The target is a TIGR02450 family Trp-rich protein from Cyanobacteriota.

Target sequence: MAWRPARAWTSQRPVAGYRHFELITQGGRGPLRWVELAAVLAPSQRERVLWSELKDPSRWSSGWQSIPESDEDSSTQ

Starting nanobody, numbered sequentially along the chain: EVQLVESGGGVVQPGGSLRLSCAASGFSISTYVLYWYRQAAGIERELIASIATDGRTSYVDSVKGRFTISRDNSENTMYLQMNSLRAEDTGLYYCAAFRIPGRLSYLLYWGQGTLVTVSS

Structure prediction before any mutation:
Amino acid sequence: MAWRPARAWTSQRPVAGYRHFELITQGGRGPLRWVELAAVLAPSQRERVLWSELKDPSRWSSGWQSIPESDEDSSTQ
Amino acid sequence: EVQLVESGGGVVQPGGSLRLSCAASGFSISTYVLYWYRQAAGIERELIASIATDGRTSYVDSVKGRFTISRDNSENTMYLQMNSLRAEDTGLYYCAAFRIPGRLSYLLYWGQGTLVTVSS
């Protein structure tokens, strides 16, 4: 089966201060395929992310994960 | 029935103080990260403070040193102590409770908001 983006995402570093995102739409073609993610805690905060970026485990993890409290890269979320 | 209810908002002069409460019912706050947000007229709701399950806190720069978030799990209530209030602190203040029980689910509850007006 071809890879498909998950509906739930946790960023490895804060994105606009948020770490937990939902996939709300997707588009593009070939290497420019993208998703639009909305922050769970601020749904108006939207981020467009390429499929290639989502596949990078140093940047994104599929599913929602609890964030360690001692991680200095964590935001308030 | 799950509910978060804010209270303690009101009208206060610049330099004054207010203490907001966020009382939870229908669930225990002990396993939730808790947040305060505020929304000024014409502006998107902004996160201003958070408190983790272990009591660790975080604040945005605009309130750091003036506002203190706290939680009391035995009373199932969160608080926001607001000191040295300024006109720009005027807005509707919401509490939120957030928990991730699994990879594909989250629990997020919002209060209705309590109004804070800072004016002379």
């Amino acid at each position: 089966m071809a890879w498909r983006p998950a509906r739930a995402w946790t960023s490895q570093r804060p994105v606009a201060g948020y770490r937990h995102f939902e996939l709300i739409t997707q588009g593009g073609r070939g290497p420019l395929r993208w998703v639009e993610l909305a922050a769970v805690l601020a749904p108006s905060q939207r981020e467009r992310v390429l499929w290639s970026e989502l596949k990078d485990p140093s940047r994104w993890s599929s599913g929602w994960q609890s964030i360690p409290e001692s991680d200095e890269d964590s935001s308030t979320q | 029935e799950v509910q978060l209810v804010e209270s303690g908002g009101g009208v206060v002069q610049p330099g004054g103080s207010l203490r907001l409460s966020c009382a939870a019912s229908g669930f225990s706050i002990s396993t939730y990260v808790l947040y305060w947000y505020r929304q000024a007229a014409g502006i998107e709701r902004e996160l201003i403070a958070s408190i983790a399950t272990d009591g660790r806190t975080s604040y945005v720069d605009s309130v750091k040193g003036r506002f203190t978030i706290s939680r009391d799990n035995s009373e199932n209530t969160m608080y926001l102590q607001m000191n040295s209030l300024r006109a720009e602190d005027t807005g509707l203040y919401y509490c939120a409770a957030f928990r991730i029980p699994g990879r594909l689910s989250y629990l997020l509850y919002w209060g209705q908001g309590t109004l804070v007006t800072v004016s002379s």

All structures and binding outcomes here are computed rather than measured.

## F98I and S105K

In the binder's CDR3, F98 rests against target H20, V40 and L41, while S105 grazes target W64. Imagine a variant that differs only by F98I and S105K. How would its affinity compare?

Its predicted affinity is far lower, and no reliable bound arrangement emerges. Losing the aromatic ring is a plausible cause, though the lysine may contribute. The starting design remains the parent, meaning the best design so far.

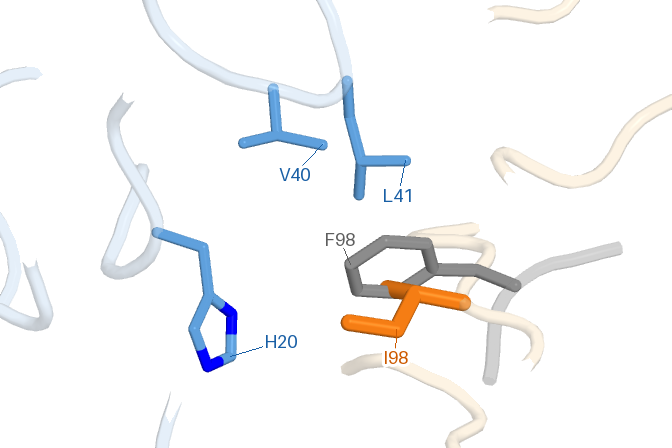
F98I beside target H20, V40 and L41, with the old side chain gray, the new one orange and target residues blue. Here and below, any dashes link polar atoms that lie close in one sampled model; the discussion ignores those that don't recur across predictions.

## S58K and R103P

S58 in CDR2 lies against target T76, and R103 in CDR3 shares a backbone-to-backbone hydrogen bond with target W64. Is complex formation favored or disfavored by S58K with R103P?

It is predicted to be favored, and both substitutions carry forward. K58 touches target E72 and S74 and hydrogen-bonds to the target backbone at D73 and T76, while P103 keeps the bond to W64. Lysine may suit this acidic stretch, and proline may stiffen the loop, but their effects cannot be separated.

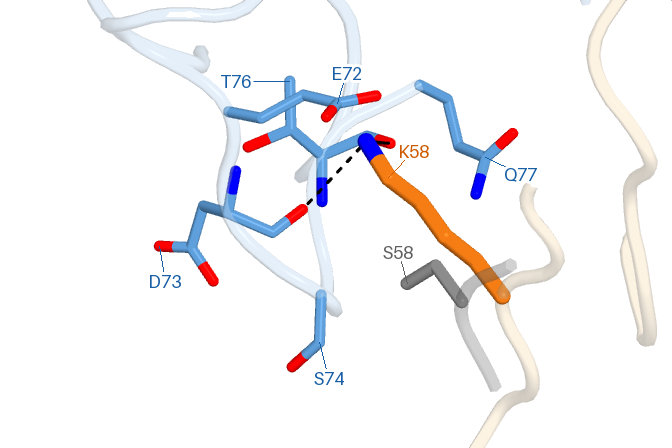
S58K with target E72, D73, S74, T76 and Q77.

## T31P

T31 in CDR1 makes no lasting contact with the target. Is the T31P variant a stronger binder?

No, it is predicted to bind about as well, so the parent stays. Proline makes no lasting contact either, which probably explains the tolerance.

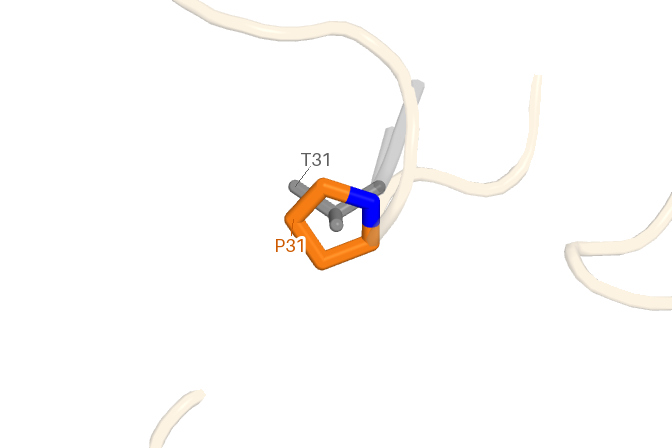
T31P, with no target residue near enough to show.

## R56I

R56 in CDR2 has no stable partner on the target. How does R56I alter the interaction?

The modelled interaction is essentially unaltered, and R56 is kept. I56 settles against target E69, binder K58 touches that glutamate and bonds to its backbone, and binder D54 no longer sits close to its like charge. These contacts look helpful and do not explain the lack of gain.

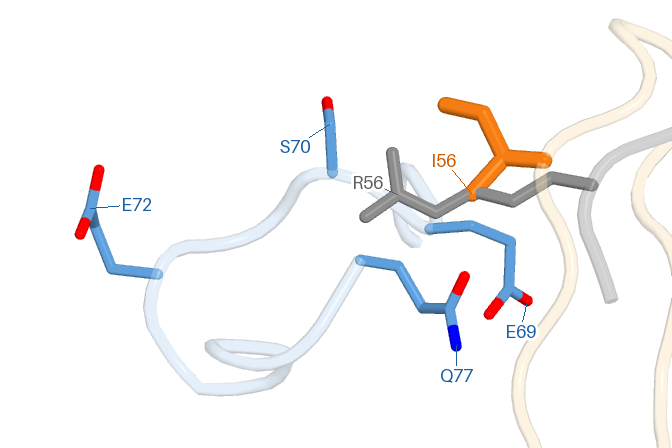
R56I with target E69, S70, E72 and Q77.

## A52R and S105R

A52 in CDR2 has no consistent target contact, and S105 in CDR3 only brushes target W64. What is the expected effect of A52R with S105R?

They are expected to enhance binding, and both join the parent. R52 reaches target I67 and hydrogen-bonds to its backbone, while binder R56 gains a bond to the backbone of target E69. R105 still only brushes W64. The contacts point toward position 52, although either added positive charge could help near the target's acidic tail.

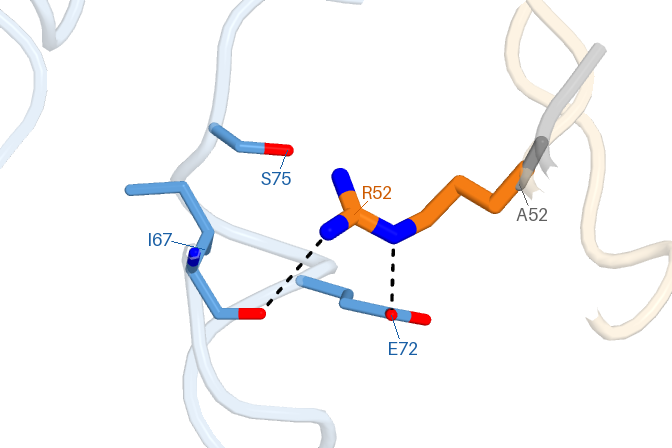
A52R with target I67, E72 and S75.

## R56I and P103R

Binder R56 now lies against target E69 and bonds to its backbone, while binder P103 pairs with the backbone of target W64. Does a variant with R56I and P103R retain less affinity than the parent?

Yes, it is predicted to retain far less, and it is set aside. I56 has no lasting contact. R103 keeps the W64 bond and adds bonds to target S62, but binder R52 and L104 lose their bonds to target I67 and R7, respectively. R56I may be costly now that the arginine is engaged, or removing proline may loosen CDR3.

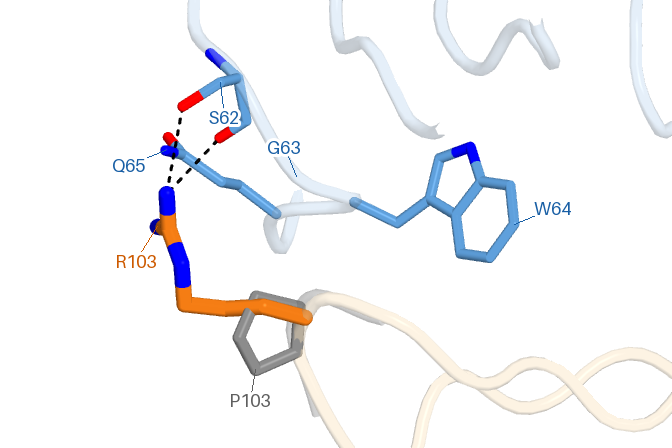
P103R with target S62, G63, W64 and Q65.

## R52N and R56N

In CDR2, R52 and R56 hydrogen-bond to the target backbone at I67 and E69, respectively. Imagine the parent with R52N and R56N. How would its affinity compare?

The computed affinity is lower, so both arginines stay. Each asparagine merely skims target E69. Asparagine can donate hydrogen bonds, but it is neutral and probably too short to make the same ones here.

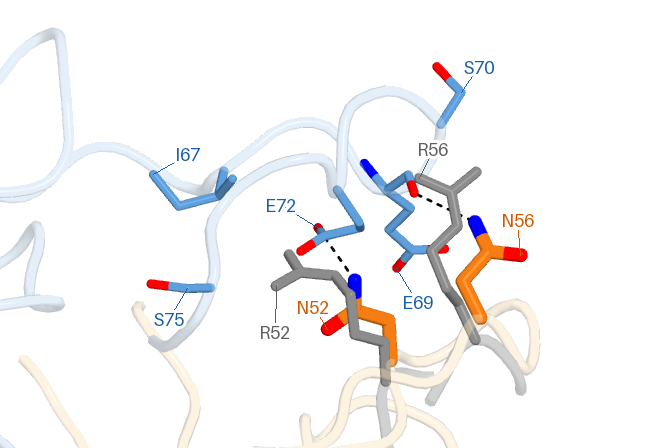
R52N and R56N with target I67, E69, S70, E72 and S75.

## K58H

In the current parent, K58 of CDR2 donates a hydrogen bond to the backbone of target E72. Is complex formation favored or disfavored by K58H?

It is predicted to be disfavored, and lysine stays. H58 rests on target S75 without making that bond, and binder L104 loses its bond to target R7. Shorter and mostly uncharged, histidine seems to offer too little packing to make up for the lysine.

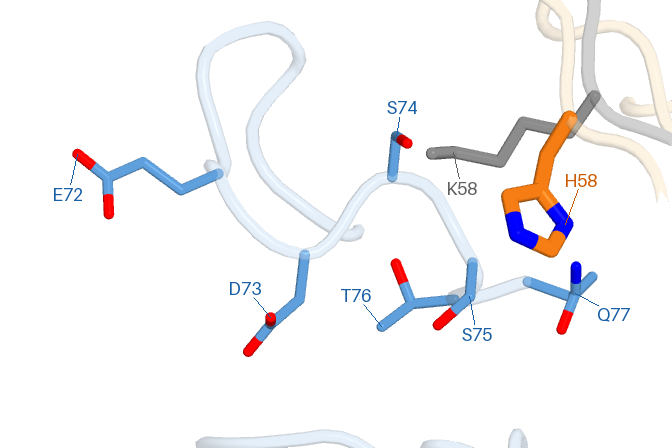
K58H beside the target stretch from E72 to Q77.

## R56I and K58N

Binder R56 and K58 hold the target backbone at E69 and E72, respectively. Is a variant with R56I and K58N a stronger binder?

No, it is predicted to be much weaker, and the parent stands. I56 hardly reaches target E69, and N58 lies against target S75. Binder R52, T53 and D54 pick up contacts with E69, while bonds to target I67 and R7 disappear. Removing two positive charges beside an acidic segment probably outweighs the new contacts.

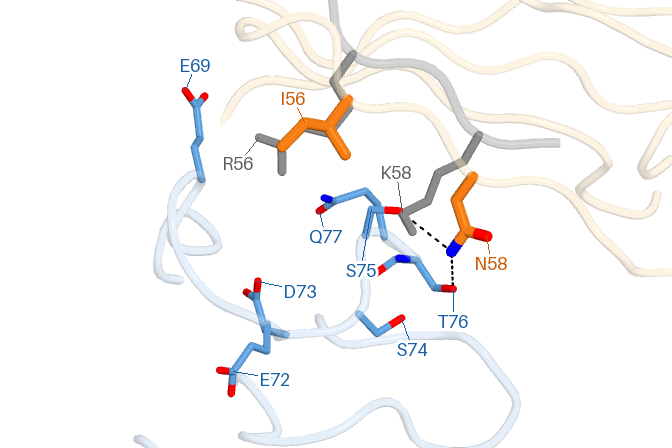
R56I and K58N with target E69 and E72 through Q77.

## G102N

G102 in CDR3 makes only glancing contact with target W64. How does G102N alter the interaction?

The modelled interaction is enhanced, and N102 carries forward. The asparagine itself still hardly meets W64, but its neighbor P103 now nestles against target G63 and Q65. The benefit may be indirect: replacing flexible glycine could steer the loop toward a shape that fits.

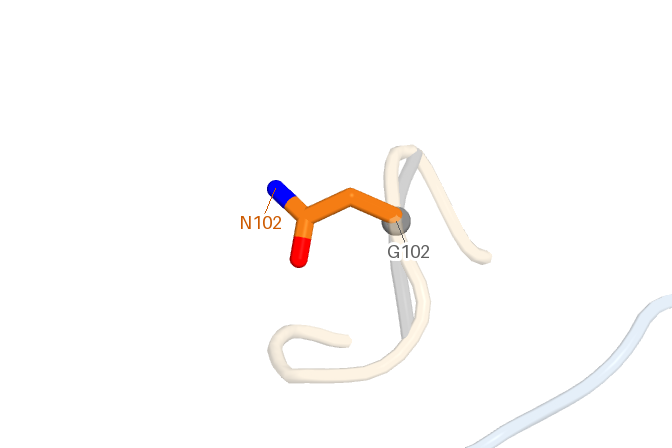
G102N, with no target residue near enough to show.

## D54S

D54 in CDR2 sits near target E69, which is also negatively charged. What is the expected effect of D54S on binding?

It is expected to enhance binding, and this variant becomes the parent. S54 hydrogen-bonds to E69. The likely reason is that a small, neutral hydroxyl group both removes the repulsion and gives the glutamate a partner.

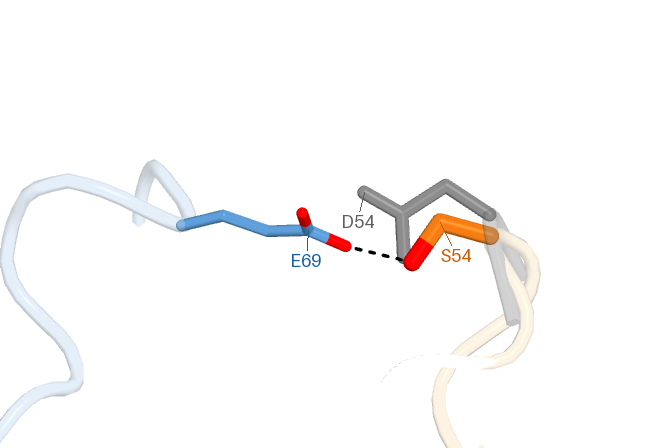
D54S with target E69.

## R56N and F98L

Binder R56 bonds to the backbone of target E69 and now forms a salt bridge with target E72. Binder F98 covers target H20, V40 and L41. Does a variant with R56N and F98L retain less affinity?

Yes, its computed affinity is far lower, and neither substitution is kept. N56 only grazes E69, L98 keeps just the L41 contact, and binder L104 loses its bond to target R7. Losing a charge pair and aromatic packing together probably weakens two parts of the interface at once.

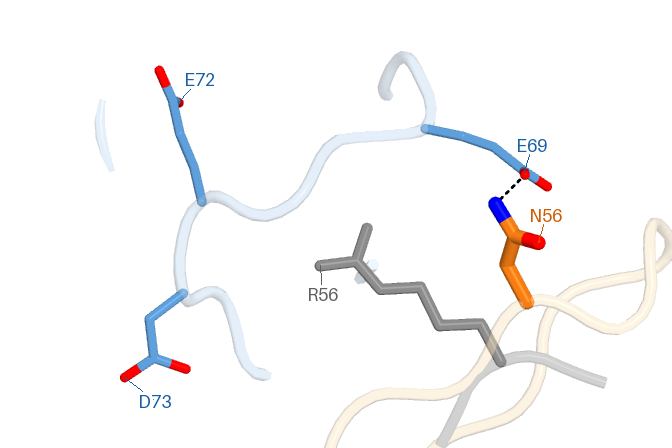
R56N with target E69, E72 and D73.

## R52K and K58Y

Binder R52 now forms a salt bridge with target E72, and binder K58 bonds to the target backbone at E72 and S75. Imagine a variant with R52K and K58Y. How would its affinity compare?

The predicted affinity is comparable, so the parent is unchanged. K52 preserves the salt bridge and touches target E69, while Y58 lies along target S74, S75 and Q77. Tyrosine's broad packing may offset the lost hydrogen bonds, or K52 may compensate. Binder L104 again loses its bond to target R7, so that loss alone need not signal a poorer design.

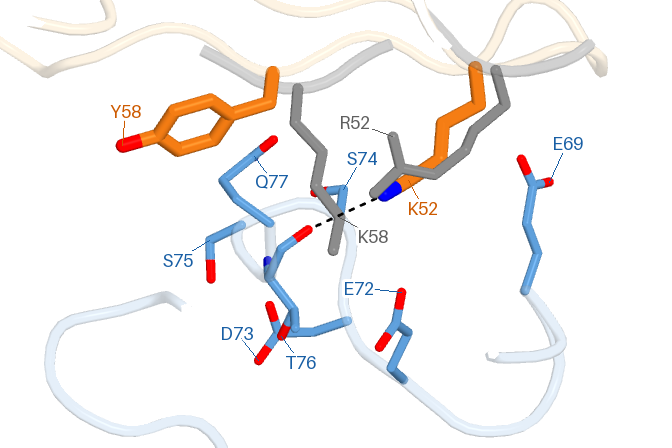
R52K and K58Y with target E69 and E72 through Q77.

## F98I and Y106H

In CDR3, F98 contacts target H20, V40 and L41, while Y106 rests on target V40 and W64 and hydrogen-bonds to target E22. Is complex formation favored or disfavored by F98I with Y106H?

It is predicted to be strongly disfavored, and the parent stays. The variant cannot be placed on the target with confidence, so its contacts are unknown. Two smaller side chains may leave the hydrophobic patch poorly covered. Both variants containing F98I fare this way, though neither tests it alone.

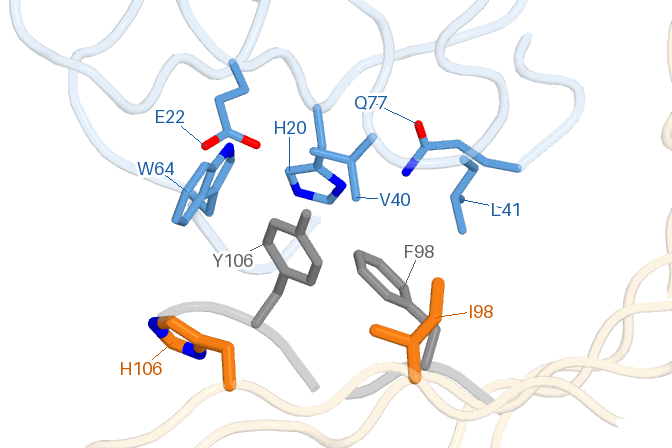
F98I and Y106H overlaid on the parent's pose, with target H20, E22, V40, L41, W64 and Q77.

## S54Y and L108G

S54 in CDR2 hydrogen-bonds to target E69, and L108 in CDR3 lightly touches target V40 and L41. Is a variant with S54Y and L108G a stronger binder?

No, it is predicted to be weaker and is not kept. Y54 lies against E69 and bonds to it through its own backbone, while G108 has no stable contact. Binder F98 loses its packing with target H20 and V40, and binder Y106 switches its bond from target E22 to H20. Leucine may support these aromatic residues, though the bulk at position 54 could also shift the fit.

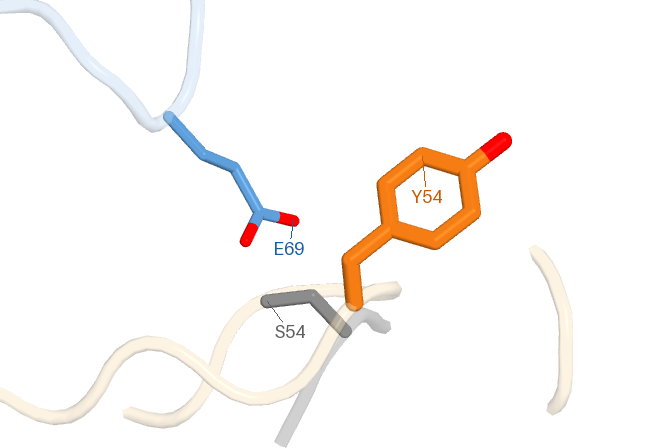
S54Y with target E69.

## L108Y

Binder L108 sits at the fringe of target V40 and L41. How does L108Y alter the interaction?

The modelled interaction is greatly diminished, so leucine stays. Y108 presses against L41 and hydrogen-bonds to its backbone, while binder L104 loses its bond to target R7. These contacts do not explain so large a drop, though the bigger ring might disturb how CDR3 sits.

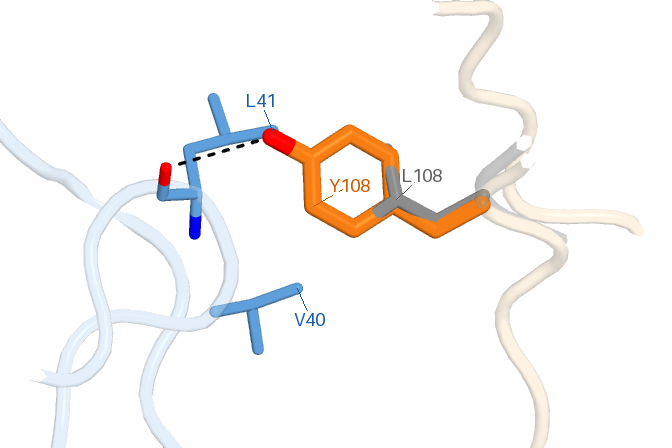
L108Y with target V40 and L41.

## What the target wants

The best design carries A52R, D54S, S58K, G102N, R103P and S105R. It is predicted to bind far better than the starting nanobody, with a confidently modelled interface.

Final sequence: EVQLVESGGGVVQPGGSLRLSCAASGFSISTYVLYWYRQAAGIERELIASIRTSGRTKYVDSVKGRFTISRDNSENTMYLQMNSLRAEDTGLYYCAAFRIPNPLRYLLYWGQGTLVTVSS

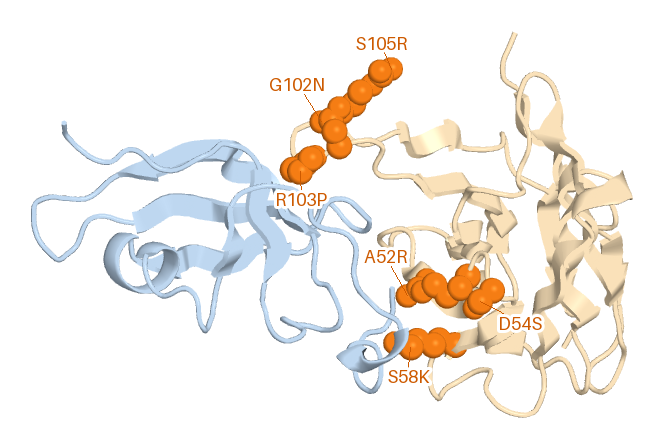
The final complex, with the target pale blue, the binder pale orange and the substituted side chains as orange spheres.

The predictions favor aromatic and hydrophobic cover over target H20, V40, L41 and W64. Binder F98, I100 and Y106 provide it, helped by Y35 and by a hydrogen bond from Y37 to the L41 backbone. They also favor asparagine at binder position 102 beside proline at 103, which may steady CDR3 against the backbone of target W64.

Facing target E69 and E72, the predictions favor long, positively charged side chains at binder positions 52, 56 and 58, with a small, neutral hydrogen-bond donor at 54. Lysine at 52 together with tyrosine at 58 is tolerated, as is proline at 31.

The predictions argue against aspartate at 54, histidine at 58, tyrosine at 108, and combinations that shrink F98 or strip two positive charges from CDR2. Leucine is the preferred residue of those tried at 108 despite its light touch, a reminder that extra contacts do not always mean better predicted binding.